# Side-chain replacements in a nanobody against a PIN domain protein

The target is a bacterial PIN domain-containing protein.

Target sequence: MDFSKKITIIDTNVVLRYLLRDHEEFYLEAEALFDKAFSGKSKIFLFDTVIAEVVYVLSGLYKVKRQEIAQVLTELLKAKGIITIDKDILLDALKIFAEKNLDFVDSLLCAYGRKYQVISFDKKVKKCVQEIHTKDK

Starting nanobody, numbered sequentially rather than by an antibody scheme: QVQLVETGGGLVQPGGSLKLSCAASGSLLSFIDMGWYRQAPGKQRELVATMTLLGKTNSEDSVKGRFTISRDNAKNTVYLQMNSLKPEDTAVYYCNARRLAGPGEDYWGQGTQVTVSS

In silico complex, binder last:
Amino acid sequence: MDFSKKITIIDTNVVLRYLLRDHEEFYLEAEALFDKAFSGKSKIFLFDTVIAEVVYVLSGLYKVKRQEIAQVLTELLKAKGIITIDKDILLDALKIFAEKNLDFVDSLLCAYGRKYQVISFDKKVKKCVQEIHTKDK
Amino acid sequence: QVQLVETGGGLVQPGGSLKLSCAASGSLLSFIDMGWYRQAPGKQRELVATMTLLGKTNSEDSVKGRFTISRDNAKNTVYLQMNSLKPEDTAVYYCNARRLAGPGEDYWGQGTQVTVSS
């Protein structure tokens, strides 16, 4: 097997065990997976929905501050070997989440407004998209 | 190029207290874990206490109840509060950090001397 081309897809719980270390055995397994990616021996793909679920769990169950969630996930997403559908959009969504009083899914919708037309019936999302367009000008 | 700088070491009588500080050159949220290690003369470096990214702590049995690891994220500083110090706690104390996202190298400070003697 050519390890330089191996892509591993992981679920929400793998990310959570790594970040929380609340289960030692699962933490060590997650650490080994991430270390391979960080060293260039593999790649880990993260769905936007996995990131959204991580944000939801950290903020709702573990009461982590939104700024800390955004900082931690930004560091993880910028790491070598971590791939996503559109990393720039996902990083923008985390910044919006930290700075504005929007949940993460709404922050992600707003971030997509930089590249696509976003249609929403939610006033907060509409306002966020308008603000993004005004600042980018 | 993370820099870790320990301070707070010194000479103290048995039963005394010291608080060590480890100042990081960047955010503590960039580390998956941080910890304190110590090395006594003629011995191997040993773990004393650790803290995970989101603040879960652990102390080794030999210091449990006497040493407490804590942090101040606003100051990018990790602390080791050492109480009820004993002569066997005499060592150079090192701060260690491992990055959240990067190759598996640890970062170490230069160390600070703690000496417990009558």

All structures and binding effects here are computational predictions, not measurements.

## 1. p.Leu29Asn + p.Gly102Thr

The starting nanobody is the current lead. Its Leu29, in CDR1, rests against target Glu68 and Gln71, while Gly102, in CDR3, grazes target Phe38. With these replacements, the nanobody is predicted to bind far worse. No reliable pose emerges, so contacts cannot tell us why.

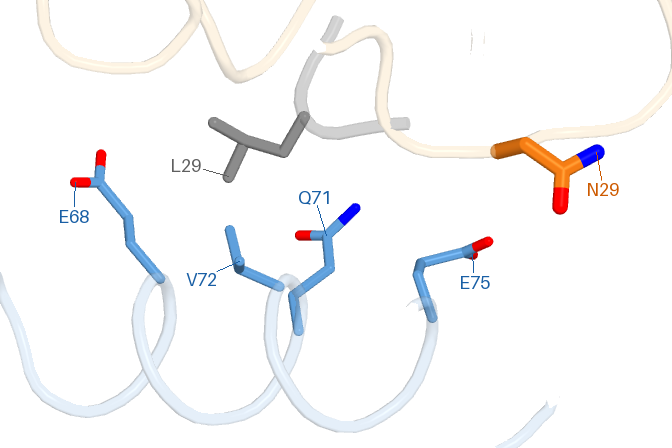
Binder p.Leu29Asn is overlaid on the lead's pose near target Glu68 and Gln71, with the old side chain gray, the new orange and target residues blue. Each close-up shows one of several predicted models, with close polar atoms joined by dashes; the text follows the consensus of the predictions, so the two can differ.

## 2. p.Ser27Val + p.Ile32Pro + p.Leu100Tyr

In CDR1, Ser27 hydrogen-bonds to target Gln71 and Ile32 contacts target Tyr18. In CDR3, Leu100 lies against target Val72 and Glu75, its backbone hydrogen-bonded to Tyr18. Versus the current lead, this mutant's computed binding is far weaker. Its placement is uncertain; proline may distort the loop, or tyrosine may be too bulky.

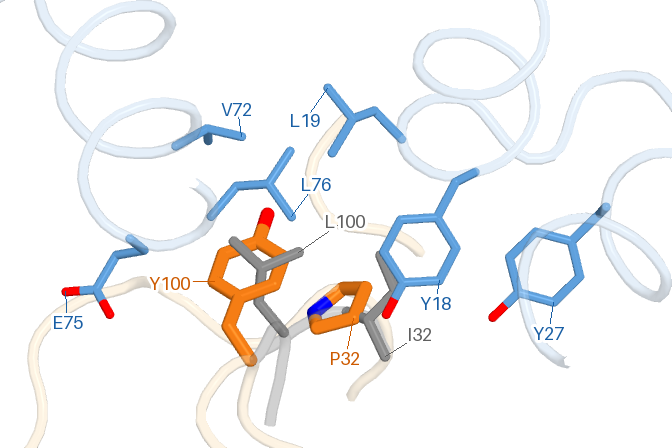
Binder p.Leu100Tyr + p.Ile32Pro is overlaid on the lead's pose near target Tyr18, Val72 and Glu75.

## 3. p.Ile32Leu + p.Gly102Asn

Binder Ile32 leans on target Tyr18, and binder Gly102 skims target Phe38. This pair of replacements is predicted to be strongly unfavorable, and yields no dependable pose. Glycine may allow a loop conformation that larger residues resist, although it is not changed alone.

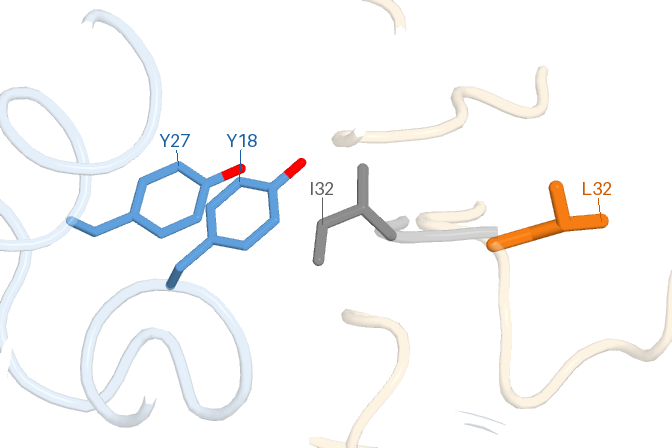
Binder p.Ile32Leu is overlaid on the lead's pose beside target Tyr18 and Tyr27.

## 4. p.Ser30Ala + p.Asp33Tyr + p.Leu100Glu

In CDR1, Ser30 brushes target Glu75 and Asp33 forms a salt bridge with target Arg21. Binder Leu100 meets target Val72 and Glu75. Under these replacements, modelled binding is far worse. Without a trustworthy pose, we can only suspect a cost from placing a carboxylate beside a hydrophobic valine and another carboxylate.

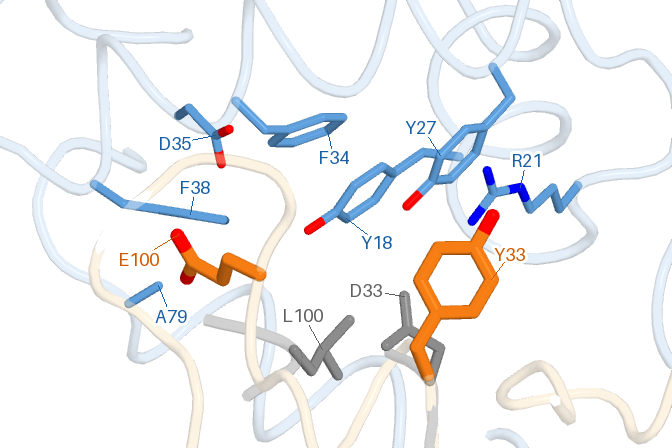
Binder p.Leu100Glu + p.Asp33Tyr is overlaid on the lead's pose near target Tyr18, Arg21 and Phe38.

## 5. p.Ile32Ser + p.Leu54Phe

Binder Ile32 contacts target Tyr18, and Leu54, in CDR2, contacts target Leu20 and Val64. Predicted binding by this mutant trails far behind that of the current lead. No convincing pose results. Small, polar serine may give up useful packing on the tyrosine ring.

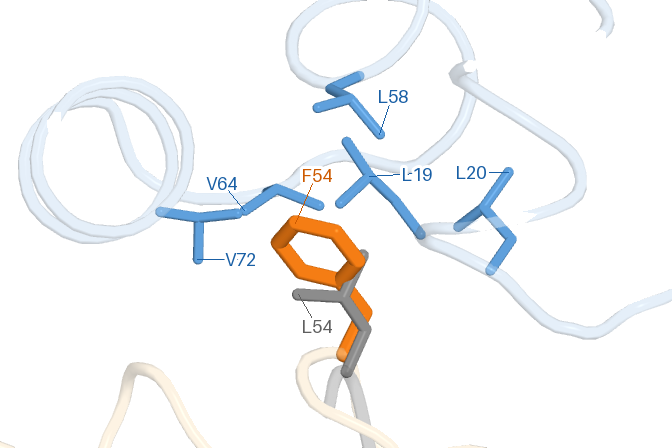
Binder p.Leu54Phe is shown with target Leu19, Leu20, Leu58, Val64 and Val72.

## 6. p.Asp33Leu + p.Lys56Tyr

Binder Asp33 pairs with the charge of target Arg21, while Lys56, in CDR2, hydrogen-bonds to that arginine's backbone. With this pair, the nanobody ends up with better predicted binding, and the mutant becomes the current lead.

Binder Leu33 now lies against Arg21, and binder Tyr56 just reaches target Leu20 and Tyr62. Binder Arg98 loses its hydrogen bond to target Tyr27, but also its closeness to Arg21. Nonpolar packing and reduced charge repulsion may outweigh the lost polar bonds.

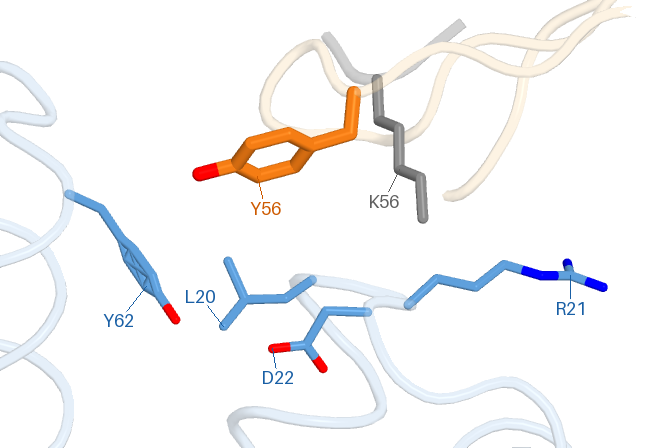
Binder p.Lys56Tyr is shown with target Leu20, Arg21 and Tyr62.

## 7. p.Leu33Met + p.Leu54Phe + p.Gly104Arg

Binder Leu33 touches target Arg21, binder Leu54 touches target Leu20 and Val64, and Gly104, in CDR3, grazes target Asp35. Compared with the current lead, the mutant is expected to bind tighter, so all three replacements carry forward.

Binder Met33 keeps the Arg21 contact. Binder Phe54 retains leucine's partners and adds target Leu19, Leu58 and Val72, while binder Arg104 forms salt bridges with target Glu31 and Asp35. The ring plausibly fills this hydrophobic patch better, which points suspicion in mutant 5 toward Ser32.

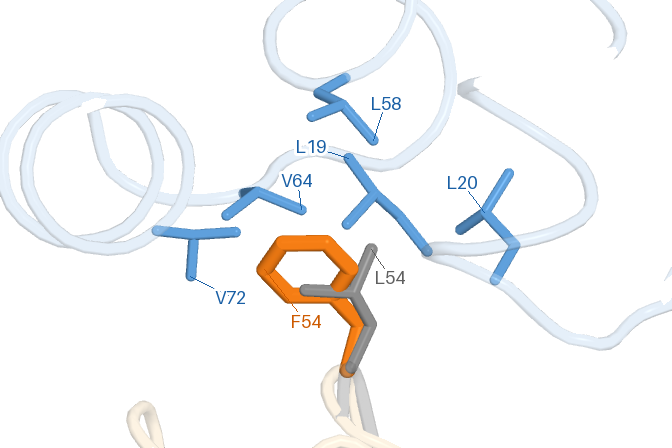
Binder p.Leu54Phe is shown among target Leu19, Leu20, Leu58, Val64 and Val72.

## 8. p.Ser30Tyr + p.Phe54Tyr + p.Leu100Tyr

Binder Ser30 now hydrogen-bonds to target Glu75, binder Phe54 occupies the hydrophobic patch, and binder Leu100 meets target Val72 and Glu75. The computed effect is strongly unfavorable, with no reliable pose. Crowding at positions 30 and 100, or a buried hydroxyl at 54, could be responsible.

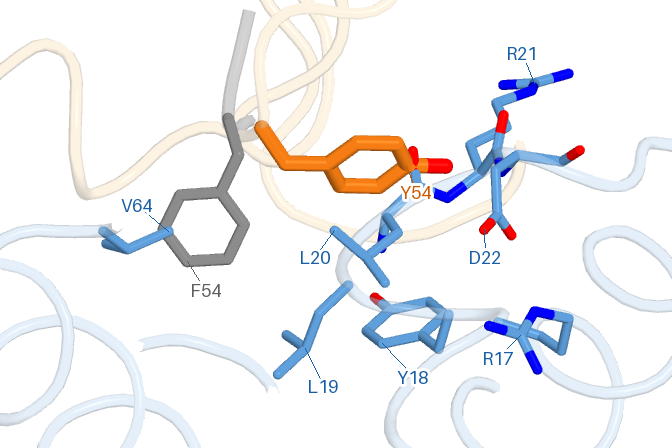
Binder p.Phe54Tyr is overlaid on the lead's pose near target Leu19, Leu20 and Val64.

## 9. p.Ser27Val + p.Leu100Ile

Binder Ser27 bonds to target Gln71, and binder Leu100 engages target Tyr18, Val72 and Glu75. Under this pair, predicted binding is far worse.

The pose shifts. Binder Val27 has no stable partner, and binder Ile100 keeps the backbone bond but rests on target Leu19 instead. Binder Leu29 loses its contacts, while nanobody Tyr37 and Thr50 reach target Arg21 and nanobody Leu47 reaches target Glu24. Losing a hydroxyl and branching nearer the backbone may together unseat the loops.

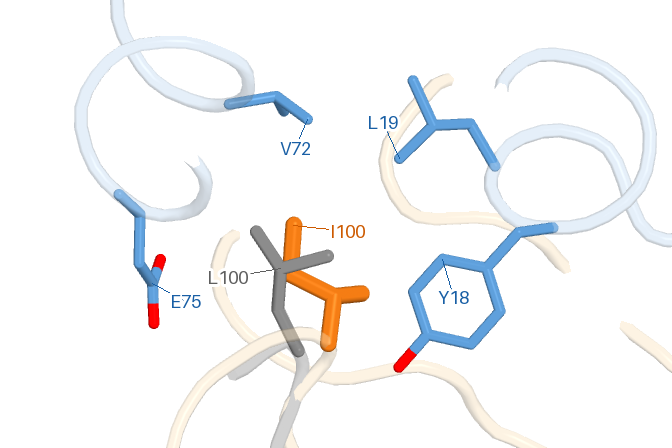
Binder p.Leu100Ile is shown with target Tyr18, Leu19, Val72 and Glu75.

## 10. p.Ile32Leu + p.Leu100Met

Binder Ile32 and Leu100 both engage target Tyr18, and the leucine also meets target Val72 and Glu75. Modelled binding by the mutant trails that of the current lead. Those contacts persist, with binder Leu32 adding target Tyr27 and binder Met100 adding target Leu19. The contacts therefore do not explain the decline.

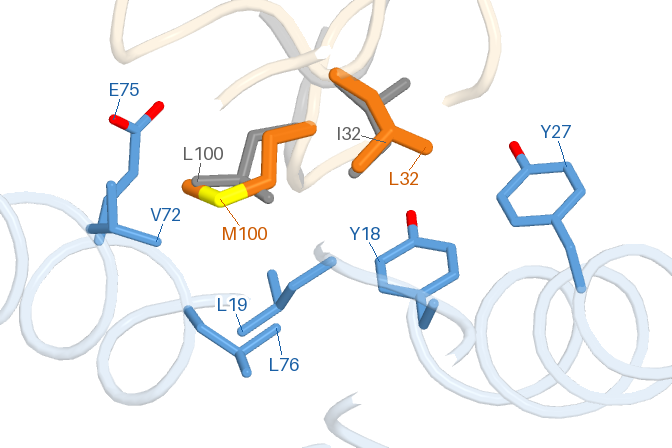
Binder p.Leu100Met + p.Ile32Leu is shown with target Tyr18, Leu19, Tyr27 and Val72.

## 11. p.Leu29Asn + p.Met33Glu

Binder Leu29 lies along target Glu68, Gln71 and Val72, and binder Met33 along target Arg21. As for this pair, the nanobody is predicted to bind worse.

Binder Asn29 hydrogen-bonds to Gln71 and still touches Val72, and binder Glu33 forms a salt bridge with Arg21. Binder Asn73 gains a hydrogen bond to target Glu68, while binder Leu53 leaves target Leu19. The new polar bonds may not repay the cost of shedding water and losing packing.

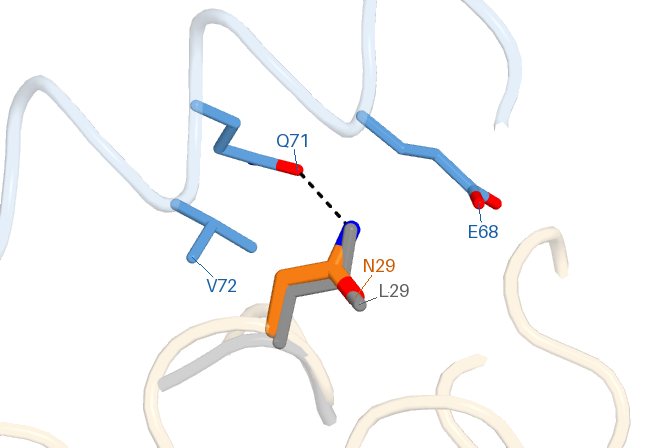
Binder p.Leu29Asn is shown with target Glu68, Gln71 and Val72.

## 12. p.Leu29Ile + p.Ser30Gly

Binder Leu29 covers target Glu68, Gln71 and Val72, and binder Ser30 hydrogen-bonds to target Glu75. Versus the current lead, this mutant is expected to bind far more weakly. Isoleucine keeps the same partners, but glycine hardly reaches Glu75. The lost hydrogen bond and a looser loop are plausible causes, though isoleucine's shape may also matter.

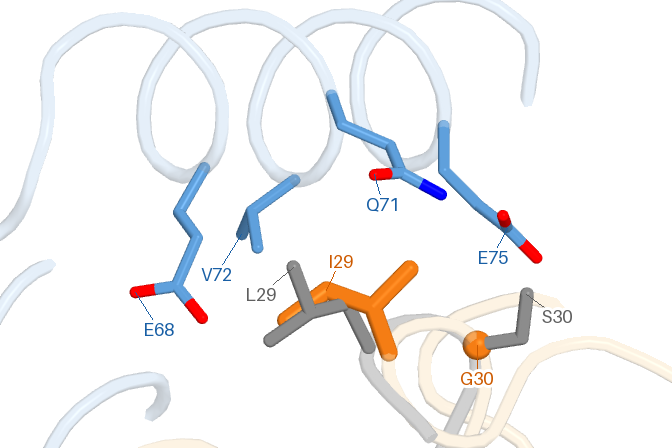
Binder p.Leu29Ile + p.Ser30Gly is shown with target Glu68, Gln71, Val72 and Glu75.

## 13. p.Met33Leu + p.Arg104Asn

Binder Met33 rests on target Arg21, and binder Arg104 bridges to target Glu31 and Asp35. The predicted effect is favorable, making this mutant the current lead.

Binder Leu33 only brushes Arg21. Binder Asn104 sits against Asp35 and hydrogen-bonds to it through its own backbone, while binder Pro103 takes over from Ala101 on target Phe38. CDR3 may settle more comfortably, and the lost salt bridges may have been worth little, as is common at protein surfaces.

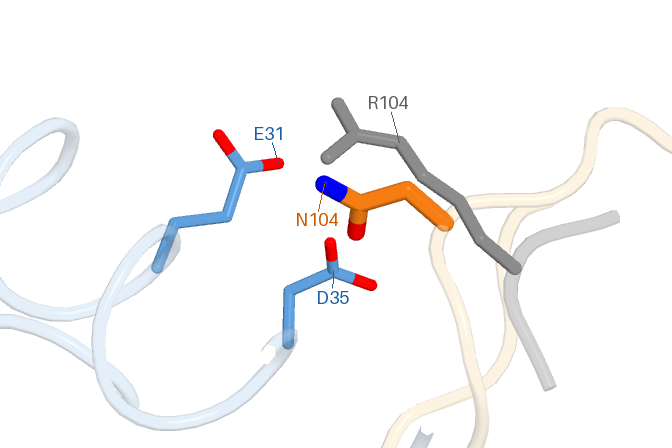
Binder p.Arg104Asn is shown with target Glu31 and Asp35.

## 14. p.Phe54Leu + p.Asn104Pro

Binder Phe54 contacts target Leu19, Leu58, Val64 and Val72, and binder Asn104 bonds to target Asp35. Under these replacements, computed binding is far worse.

Binder Leu54 reaches only target Leu20 and Val64. Binder Pro104 still touches Asp35, but has no backbone NH to donate a hydrogen bond. Both losses probably matter, and binder Leu29 and Leu53 also give up some packing.

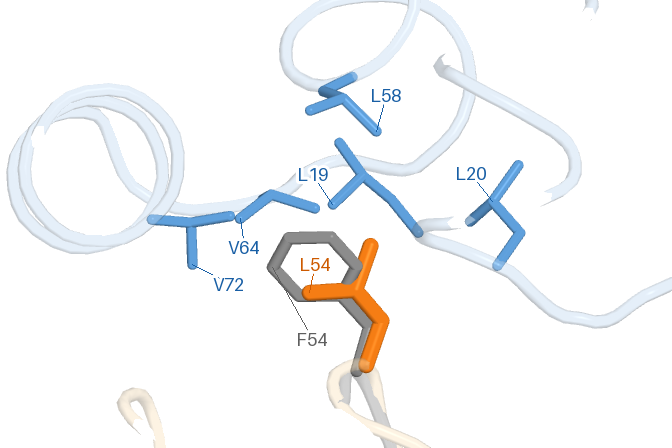
Binder p.Phe54Leu is shown with target Leu19, Leu20, Leu58, Val64 and Val72.

## 15. p.Thr52Arg + p.Ala101Tyr + p.Pro103Val

Thr52, in CDR2, touches target Arg21. In CDR3, Ala101 touches target Glu75 and Pro103 touches target Phe38. Predicted binding by the mutant falls far short of the current lead's.

Binder Arg52 hydrogen-bonds to the backbone of target Tyr18 but puts positive charge beside Arg21. Binder Tyr101 makes broad contact, including target Leu19, Phe38 and Leu76, and binder Val103 meets target Phe38 and Ser39. However, binder Leu100 and Asn104 lose their backbone hydrogen bonds. Repulsion and a displaced CDR3 may outweigh the added packing.

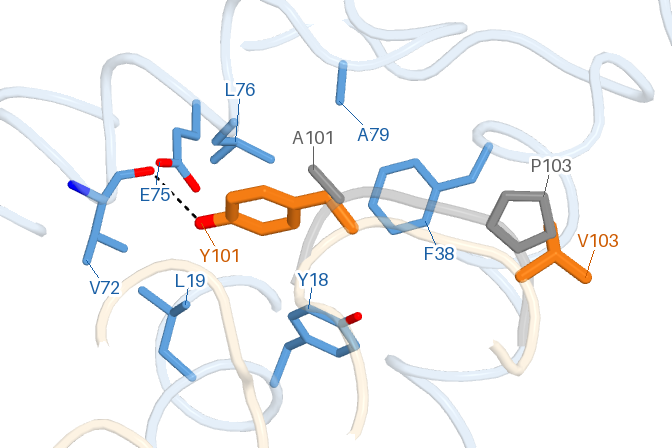
Binder p.Ala101Tyr + p.Pro103Val is shown with target Tyr18, Phe38, Glu75 and Leu76.

## 16. p.Leu29Phe + p.Leu53Ile + p.Gly102Arg

Binder Leu29 contacts target Glu68, Gln71 and Val72. Leu53, in CDR2, contacts target Leu19 and Val72, and binder Gly102 skims target Phe38. With these replacements, the nanobody ends up with far worse predicted binding.

Binder Phe29 and Arg102 find no new partners, and binder Ile53 loses Leu19. Despite some new packing elsewhere, the hydrogen bonds from binder Ser30 and Leu100 disappear, suggesting that the altered shapes push the loops out of position.

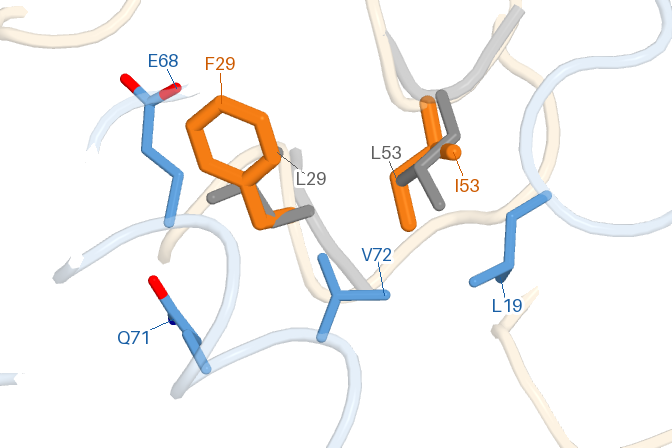
Binder p.Leu29Phe + p.Leu53Ile is shown with target Leu19, Glu68, Gln71 and Val72.

## What the predictions favor

The best design is mutant 13, predicted to bind far better than the start and with a confidently modelled interface. Overall it carries p.Asp33Leu + p.Leu54Phe + p.Lys56Tyr + p.Gly104Asn.

Final sequence: QVQLVETGGGLVQPGGSLKLSCAASGSLLSFILMGWYRQAPGKQRELVATMTLFGYTNSEDSVKGRFTISRDNAKNTVYLQMNSLKPEDTAVYYCNARRLAGPNEDYWGQGTQVTVSS

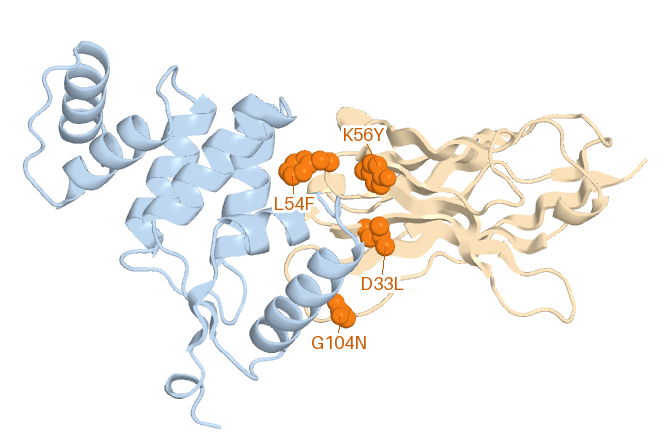
The final complex shows the target in pale blue and the binder in pale orange, with side chains that differ from the start as orange spheres.

Because replacements always come in groups, preferences at single positions are inferences. The predictions favor a hydrophobic center: binder Phe54 against target Leu19, Leu58, Val64 and Val72, binder leucines 29, 53 and 100 around Val72, and binder Ile32 on target Tyr18. Near target Arg21, they favor uncharged binder residues, Thr52 and Leu33.

Around that center, they favor binder Ser27 and Ser30 bonding to target Gln71 and Glu75, and binder Arg98 pairing with target Glu31. A compact Ala101, Gly102 and Pro103 stretch in CDR3 appears to let the backbones of binder Leu100 and Asn104 bond to target Tyr18 and Asp35.

They disfavor combinations that make the hydrophobic positions polar, enlarge binder positions 101 or 102, or put positive charge beside target Arg21. Even conservative swaps at binder positions 29, 32, 53 and 100 accompany weaker predicted binding, so preserving the fit appears to matter more than adding contacts.